The site on this target, a GIY-YIG domain-containing protein from Alphaproteobacteria, poses a mixed chemical problem. Its strands and helices set greasy side chains beside charges, amides and backbone groups, so a binder must cover nonpolar surface without stranding polar atoms.

Target sequence: MDTKSSIGSDGKVQKTNIQTGRDLIKSQIPLLPQKPGVYRMLDEGGNVLYVGKAVNLKKRVVSYTKPERISQRILRMVSETRKLEIITTHTEVEALLLESNLIKQFKPRFNVLLRDDKSFAQYIFTRR

Starting nanobody (VHH): QVQLVESGGGLVQPGGSLRLSCAASGFTFSSYTMNWYRQVPGQGLEWVTSIQTGGTTNYADSVKGRFTVSRDNPKSTVSLQMNSLKPEDTGVYYCMAIRFGLGGTYHWGQGTQVTVSS

Co-folded model of the target and the binder:
Amino acid sequence: MDTKSSIGSDGKVQKTNIQTGRDLIKSQIPLLPQKPGVYRMLDEGGNVLYVGKAVNLKKRVVSYTKPERISQRILRMVSETRKLEIITTHTEVEALLLESNLIKQFKPRFNVLLRDDKSFAQYIFTRR
Amino acid sequence: QVQLVESGGGLVQPGGSLRLSCAASGFTFSSYTMNWYRQVPGQGLEWVTSIQTGGTTNYADSVKGRFTVSRDNPKSTVSLQMNSLKPEDTGVYYCMAIRFGLGGTYHWGQGTQVTVSS
């Protein structure tokens, strides 16, 4: 009863899948700017899993590598992530606008799923 | 110098057609996803359609079946065929190039006016 997809049962994520996704994300962190912008996470097939915005792209992406601060749904997203892409913007307003339009365009699975979960939005905005 | 220059806008009656074109220069066109956005009077900027580097297209629900986006990489152009035009399609249409990556970039065109009115 512990074999859901690439994520383990009972909310536990398979160590191999989390490690692969987390290692990919960690490998990108030195290359990320401390600037506002938009990021997207893609799975192995190139499907857009999630689009997010940040006032500090590097800090936001670092947060996804800290499992003690993220929900099981976010861990599932990380476990599926195989590519990270970003766009820097000049202002936070530009990032907000670009994020909104990209979400409408791609309708990413985890933006829809995680938007219906207010806990995820609260979790993202309140962590350190 | 990066440039995106839209053309083909104009006044058309409801039910009519227009073909927009966007000529690009100053960047490697084939590596960018090309987009059309529109600024509708009294509303914000609205995404209309995209065509990816590999040719995959996506459309806003409001334009599916009526609009067709295409690209010509050798000529560095993206085009938007707009059929069955409605008054609510009125707006300034912008070409937008975007390249995702760890140092991703984006560029906006200057816009071309489309007016659908009797």

Both chains are numbered sequentially, without an antibody numbering scheme. All structures and binding effects here come from computation, not from experiment. Each mutant is built on, and compared with, the best design so far, called the incumbent.

## Mutant 1

G104→V, in the binder's CDR3, lowers predicted affinity. The glycine only grazes target I86, I87 and T88, yet with valine no reliable pose emerges. A branched side chain may crowd the strand or restrict the loop's backbone.

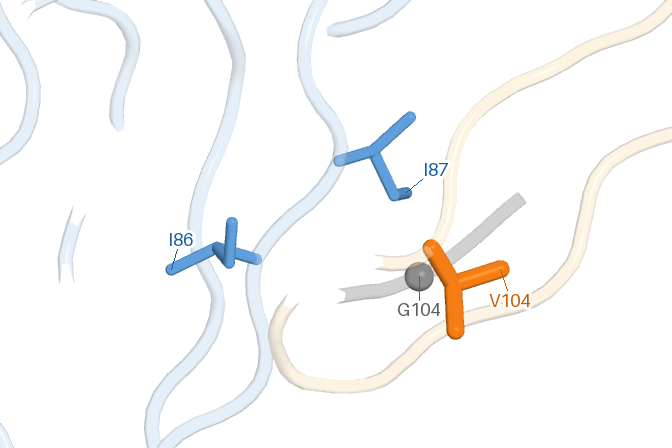
Binder G104→V near target I86 and I87, with old side chains gray, new ones orange and target residues blue in the close-ups. Throughout, dashed lines are the polar contacts of just the one model drawn; a bond that most other predictions lack is treated as absent in the text.

## Mutant 2

With I98→M in CDR3, the mutant ranks higher and becomes the incumbent. Isoleucine rests on target I87, while the longer, flexible methionine also reaches target L102. The pose shifts, adding contacts from binder F100 to target V38 and I86. This packing plausibly outweighs a new approach between like charges, binder K64 and target K107.

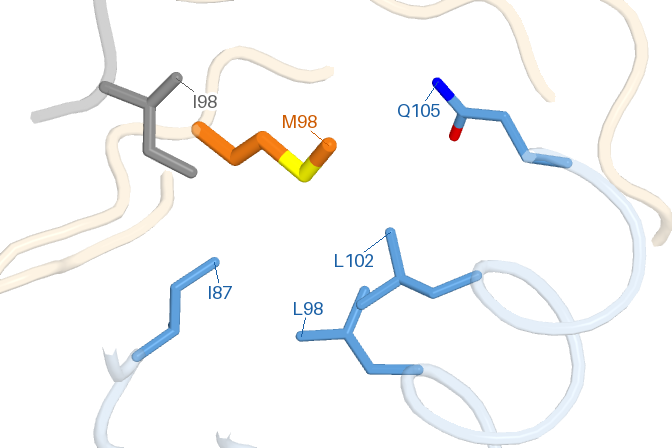
Binder I98→M with target I87, L98, L102 and Q105.

## Mutant 3

N58→E in CDR2 and L102→G in CDR3 together weaken the modelled interaction. Binder N58 lies against target Q105, whereas glutamate finds no stable partner. Glycine reduces the leucine's packing on target L31 to a glancing contact. Either loss could be responsible.

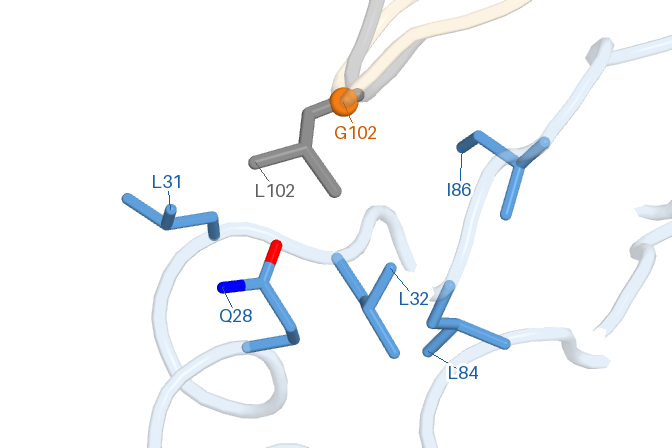
Binder L102→G with target Q28, L31, L32, L84 and I86.

## Mutant 4

G101→E makes the nanobody far less likely to bind, by the model. This CDR3 glycine forms a main-chain hydrogen bond with target I86, and the mutant has no dependable pose. Glutamate may be too large here, or be repelled by target E85.

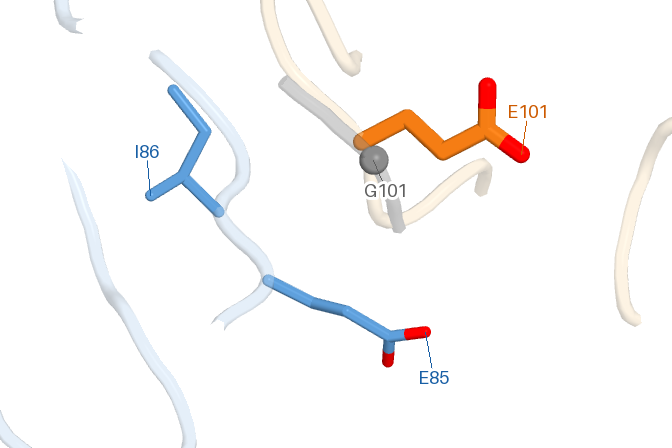
Binder G101→E beside target E85 and I86.

## Mutant 5

Predicted affinity rises with G103→N and Y106→R, and both CDR3 substitutions are kept. Binder position 103 has no lasting contact before or after. Arginine preserves the tyrosine's packing on target I87, T89 and E94, trading hydrogen bonds to E94 and the H90 backbone for a salt bridge with E94. Binder W108 also gains a hydrogen bond to E94, while F100 leaves target V38. Charge pairing is a likely explanation, though asparagine could influence the loop's shape.

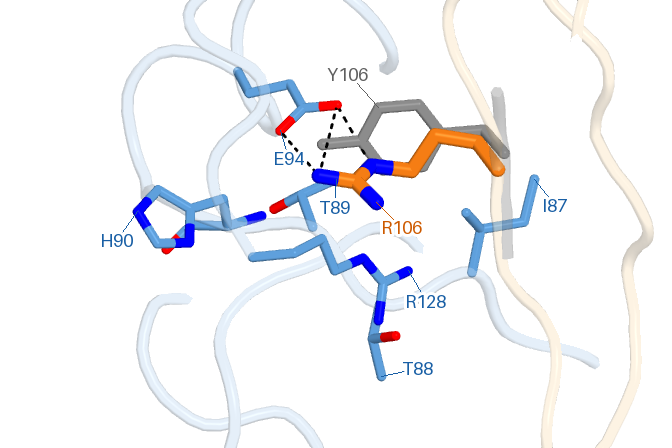
Binder Y106→R with target I87, T88, T89, H90 and E94.

## Mutant 6

Combining M96→W and G101→M in CDR3 gives a mutant that ranks far lower. Originally, binder M96 skims target L98 and G101 bonds to the I86 backbone. With both enlarged, the model cannot place the binder confidently. Crowding is plausible at either position.

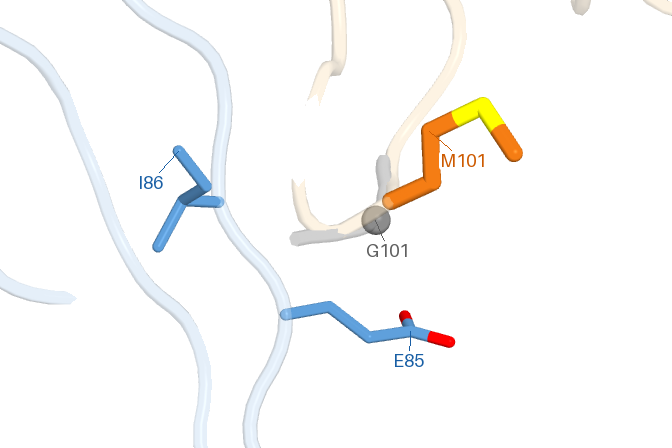
Binder G101→M beside target E85 and I86.

## Mutant 7

The modelled interaction gets weaker with M98→L. The new leucine still meets target I87 but touches target L98 instead of target L102, and binder F100 loses its packing on I86. Both side chains are nonpolar, so methionine's unbranched shape probably matters.

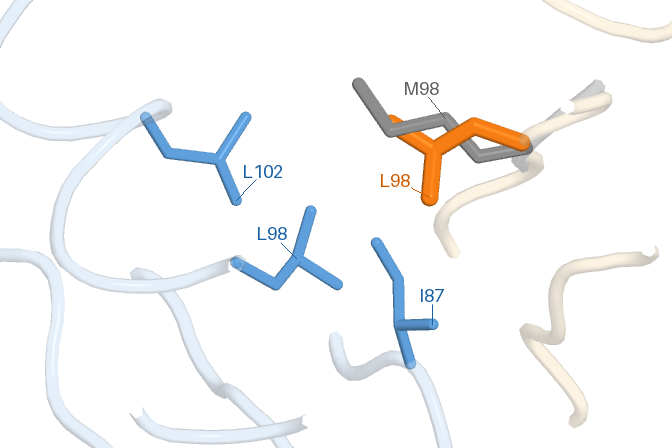
Binder M98→L with target I87, L98 and L102.

## Mutant 8

Pairing M98→L with G101→A lowers predicted affinity. Leucine retains target I87 without reaching target L102, while alanine maintains the backbone bond to I86. A methyl group thus appears to fit at binder position 101. Since the leucine substitution ranks lower on its own, the decline need not involve alanine.

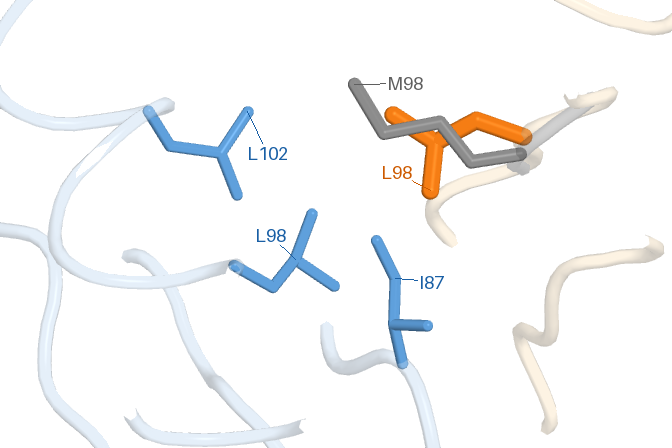
Binder M98→L, from the double mutant, with target I87, L98 and L102.

## Mutant 9

With R99→N and F100→S in CDR3, binding becomes much less likely, by the model. Binder R99 hardly meets the target, but F100 lies across target R40, E85, I86, I87 and L102. No convincing pose survives. Losing the ring is the more obvious suspect, although the two changes are not separated.

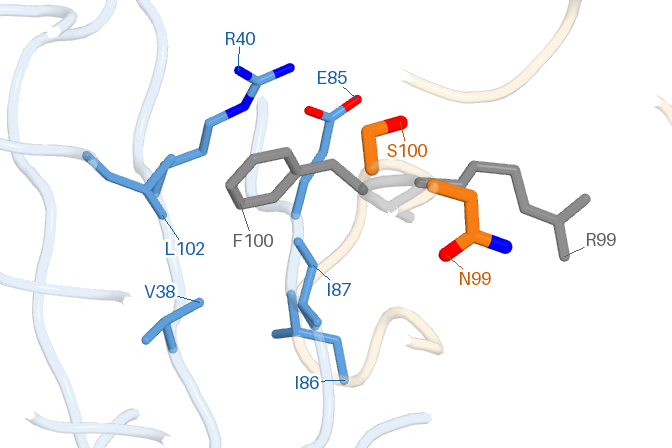
Binder F100→S and R99→N, laid onto the incumbent's pose, with target V38, R40, E85, I86, I87 and L102.

## Mutant 10

R99→E with L102→W sharply weakens the modelled interaction. Binder position 99 only brushes target I86 and I87 with either charge. Tryptophan keeps the leucine's contact with target L31 but loses Q28. These modest changes do not explain so large a fall.

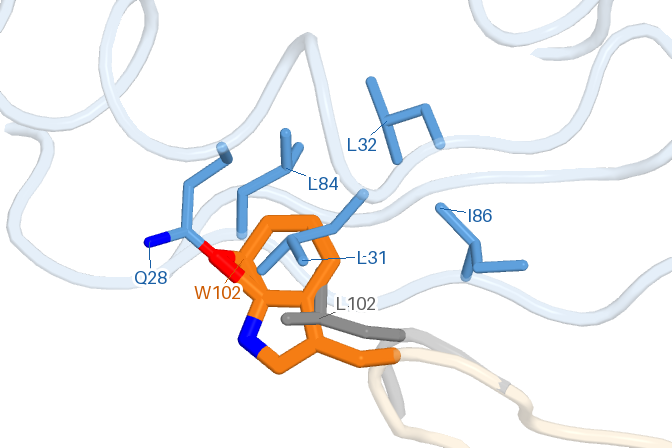
Binder L102→W with target Q28, L31, L32, L84 and I86.

## Mutant 11

F100→W raises predicted affinity, giving a new incumbent. The indole retains the phenylalanine's partners and extends to target V38 and Y39, suggesting that this patch rewards a broader ring. Binder L45, in the framework, gains a backbone hydrogen bond to target N101, and binder R106 bonds to the target T88 backbone. Binder M98 lets go of target L102.

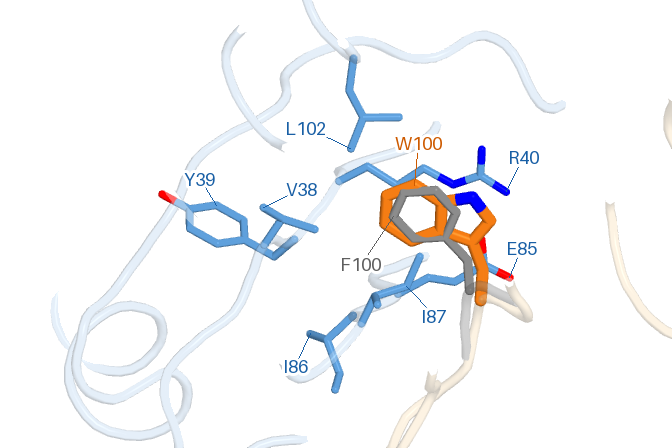
Binder F100→W with target V38, Y39, R40, E85, I86, I87 and L102.

## Mutant 12

The mutant carrying S50→E in CDR2 and G101→S ranks higher, and both are carried forward. Where binder S50 scarcely reaches target Q105, the longer glutamate hydrogen-bonds to its amide. The small S101 preserves the backbone bond to target I86, and binder L102 gains packing on target L32. Either substitution, or both, may supply the gain.

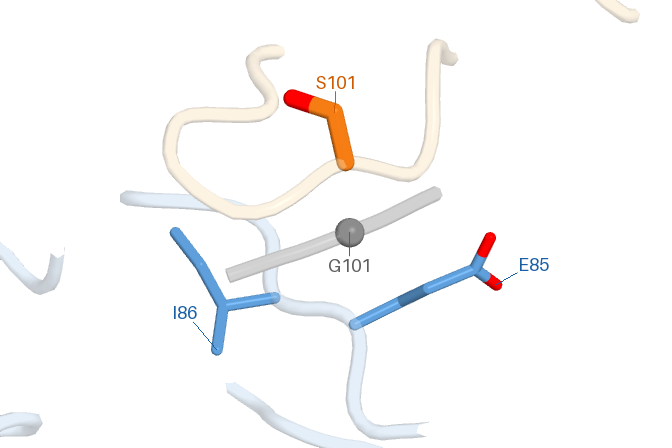
Binder G101→S beside target E85 and I86.

## Mutant 13

Predicted affinity falls steeply when W100→F and R106→Y restore the starting residues. Phenylalanine gives up target Y39 while gaining target F106, and tyrosine gains target L98 but forfeits the E94 salt bridge. Binder N35 and Y37 acquire hydrogen bonds to target Q105, as L45 and W47 lose their backbone bonds to N101. The result fits a preference for the larger ring and the charge pair, without apportioning the effect.

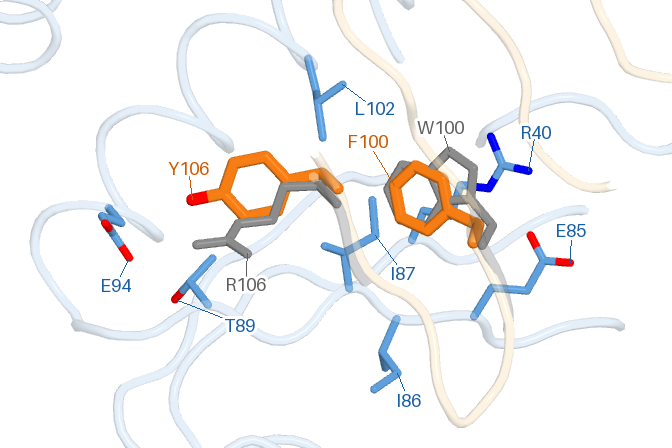
Binder W100→F and R106→Y with target R40, E85, I86, I87, T89, E94 and L102.

## Mutant 14

E50→R together with T105→V in CDR3 is less likely to bind, by the model. Arginine hydrogen-bonds to target N101 as well as the glutamate's partner, Q105, while binder position 105 remains marginal to the interface. Binder R106 adds packing on target E94, but Y37 loses its packing on N101, and L45 and W47 their backbone bonds to it. Arginine's new bond may come at the framework's expense.

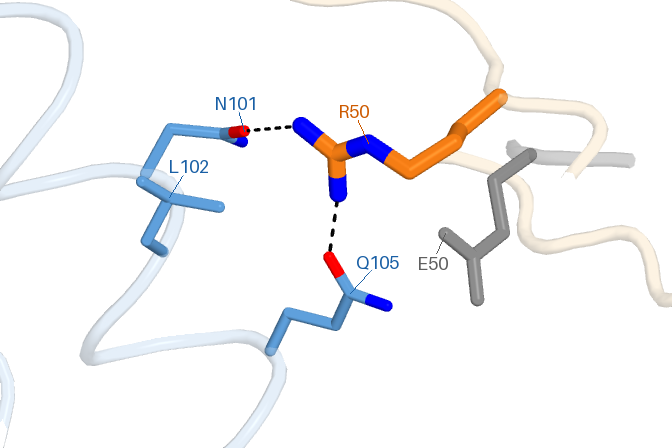
Binder E50→R with target N101, L102 and Q105.

## Mutant 15

G104→R with T105→G ranks far below the incumbent. By now, the backbone of binder G104 hydrogen-bonds to target I86 and T88, whereas T105 makes only faint contact. The mutant yields no trustworthy pose. As with valine, a side chain at position 104 may obstruct close approach to the strand, though the new glycine could also loosen the loop.

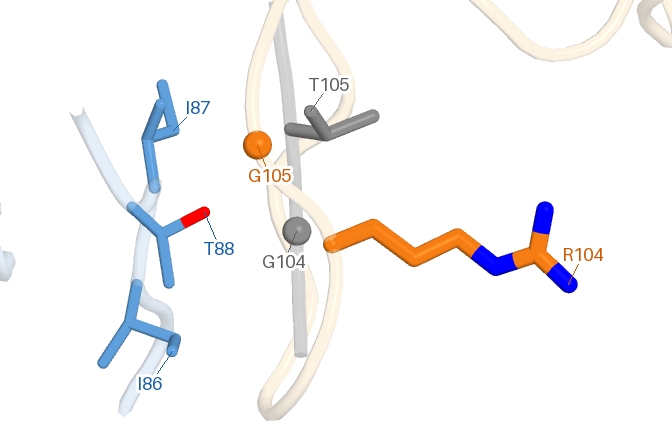
Binder G104→R and T105→G with target I86, I87 and T88.

## Mutant 16

The modelled interaction becomes much weaker with M98→Q and L102→I. Glutamine keeps target I87 and adds hydrogen bonds to T88, while isoleucine holds target Q28 and L31 but loses L32. The pose shifts: binder Y37, W47 and Q52 pick up target H90, E94 and L98, respectively, and the framework's backbone bonds to N101 disappear. The new contacts apparently fail to compensate.

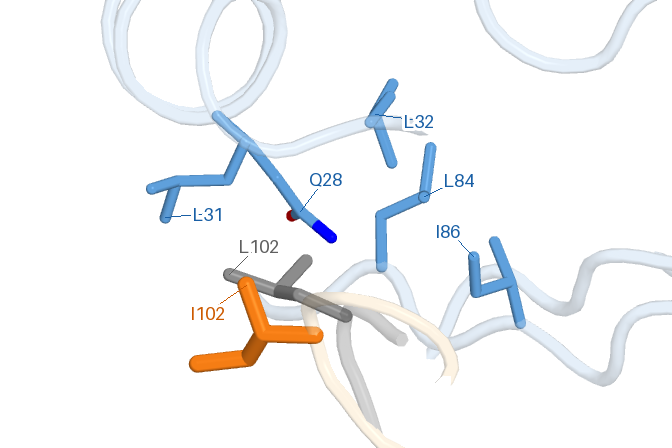
Binder L102→I with target Q28, L31, L32, L84 and I86.

## What the predictions favor

Mutant 12 is the best design overall, ranking far above the start with a confidently modelled interface. It carries S50→E, I98→M, F100→W, G101→S, G103→N and Y106→R.

Final sequence: QVQLVESGGGLVQPGGSLRLSCAASGFTFSSYTMNWYRQVPGQGLEWVTEIQTGGTTNYADSVKGRFTVSRDNPKSTVSLQMNSLKPEDTGVYYCMAMRWSLNGTRHWGQGTQVTVSS

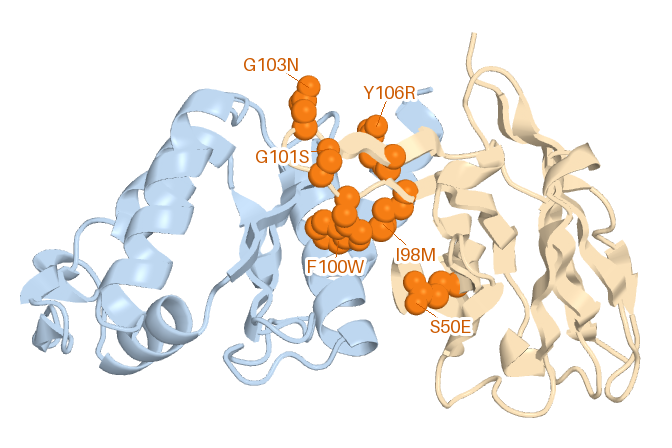
The whole final complex, with the target pale blue, the binder pale orange and side chains that differ from the start as orange spheres.

The predictions favor a CDR3 that lies against the target's I86–T88 strand, hydrogen-bonding through the backbone of a small residue at binder position 101 and glycine at 104. Around this pairing, they favor tryptophan at binder 100 over the patch that includes target V38, Y39, R40 and I87, methionine at 98 against target I87, and leucine at 102 against target Q28, L31 and L32. The isolated gains come from the tryptophan and methionine.

The preferred polar partners, each introduced alongside another substitution, are arginine at binder 106 for target E94 and glutamate at 50 for target Q105. In the framework, binder W108 also bonds to E94, while Y37, L45 and W47 hold target N101.

The predictions discourage bulky residues at binder 101, side chains at 104, branching at 98, loss of the ring at 100 and replacement of leucine at 102, although several of these lessons rest on paired substitutions. They also caution against extra hydrogen bonds that cost the framework its grip on target N101.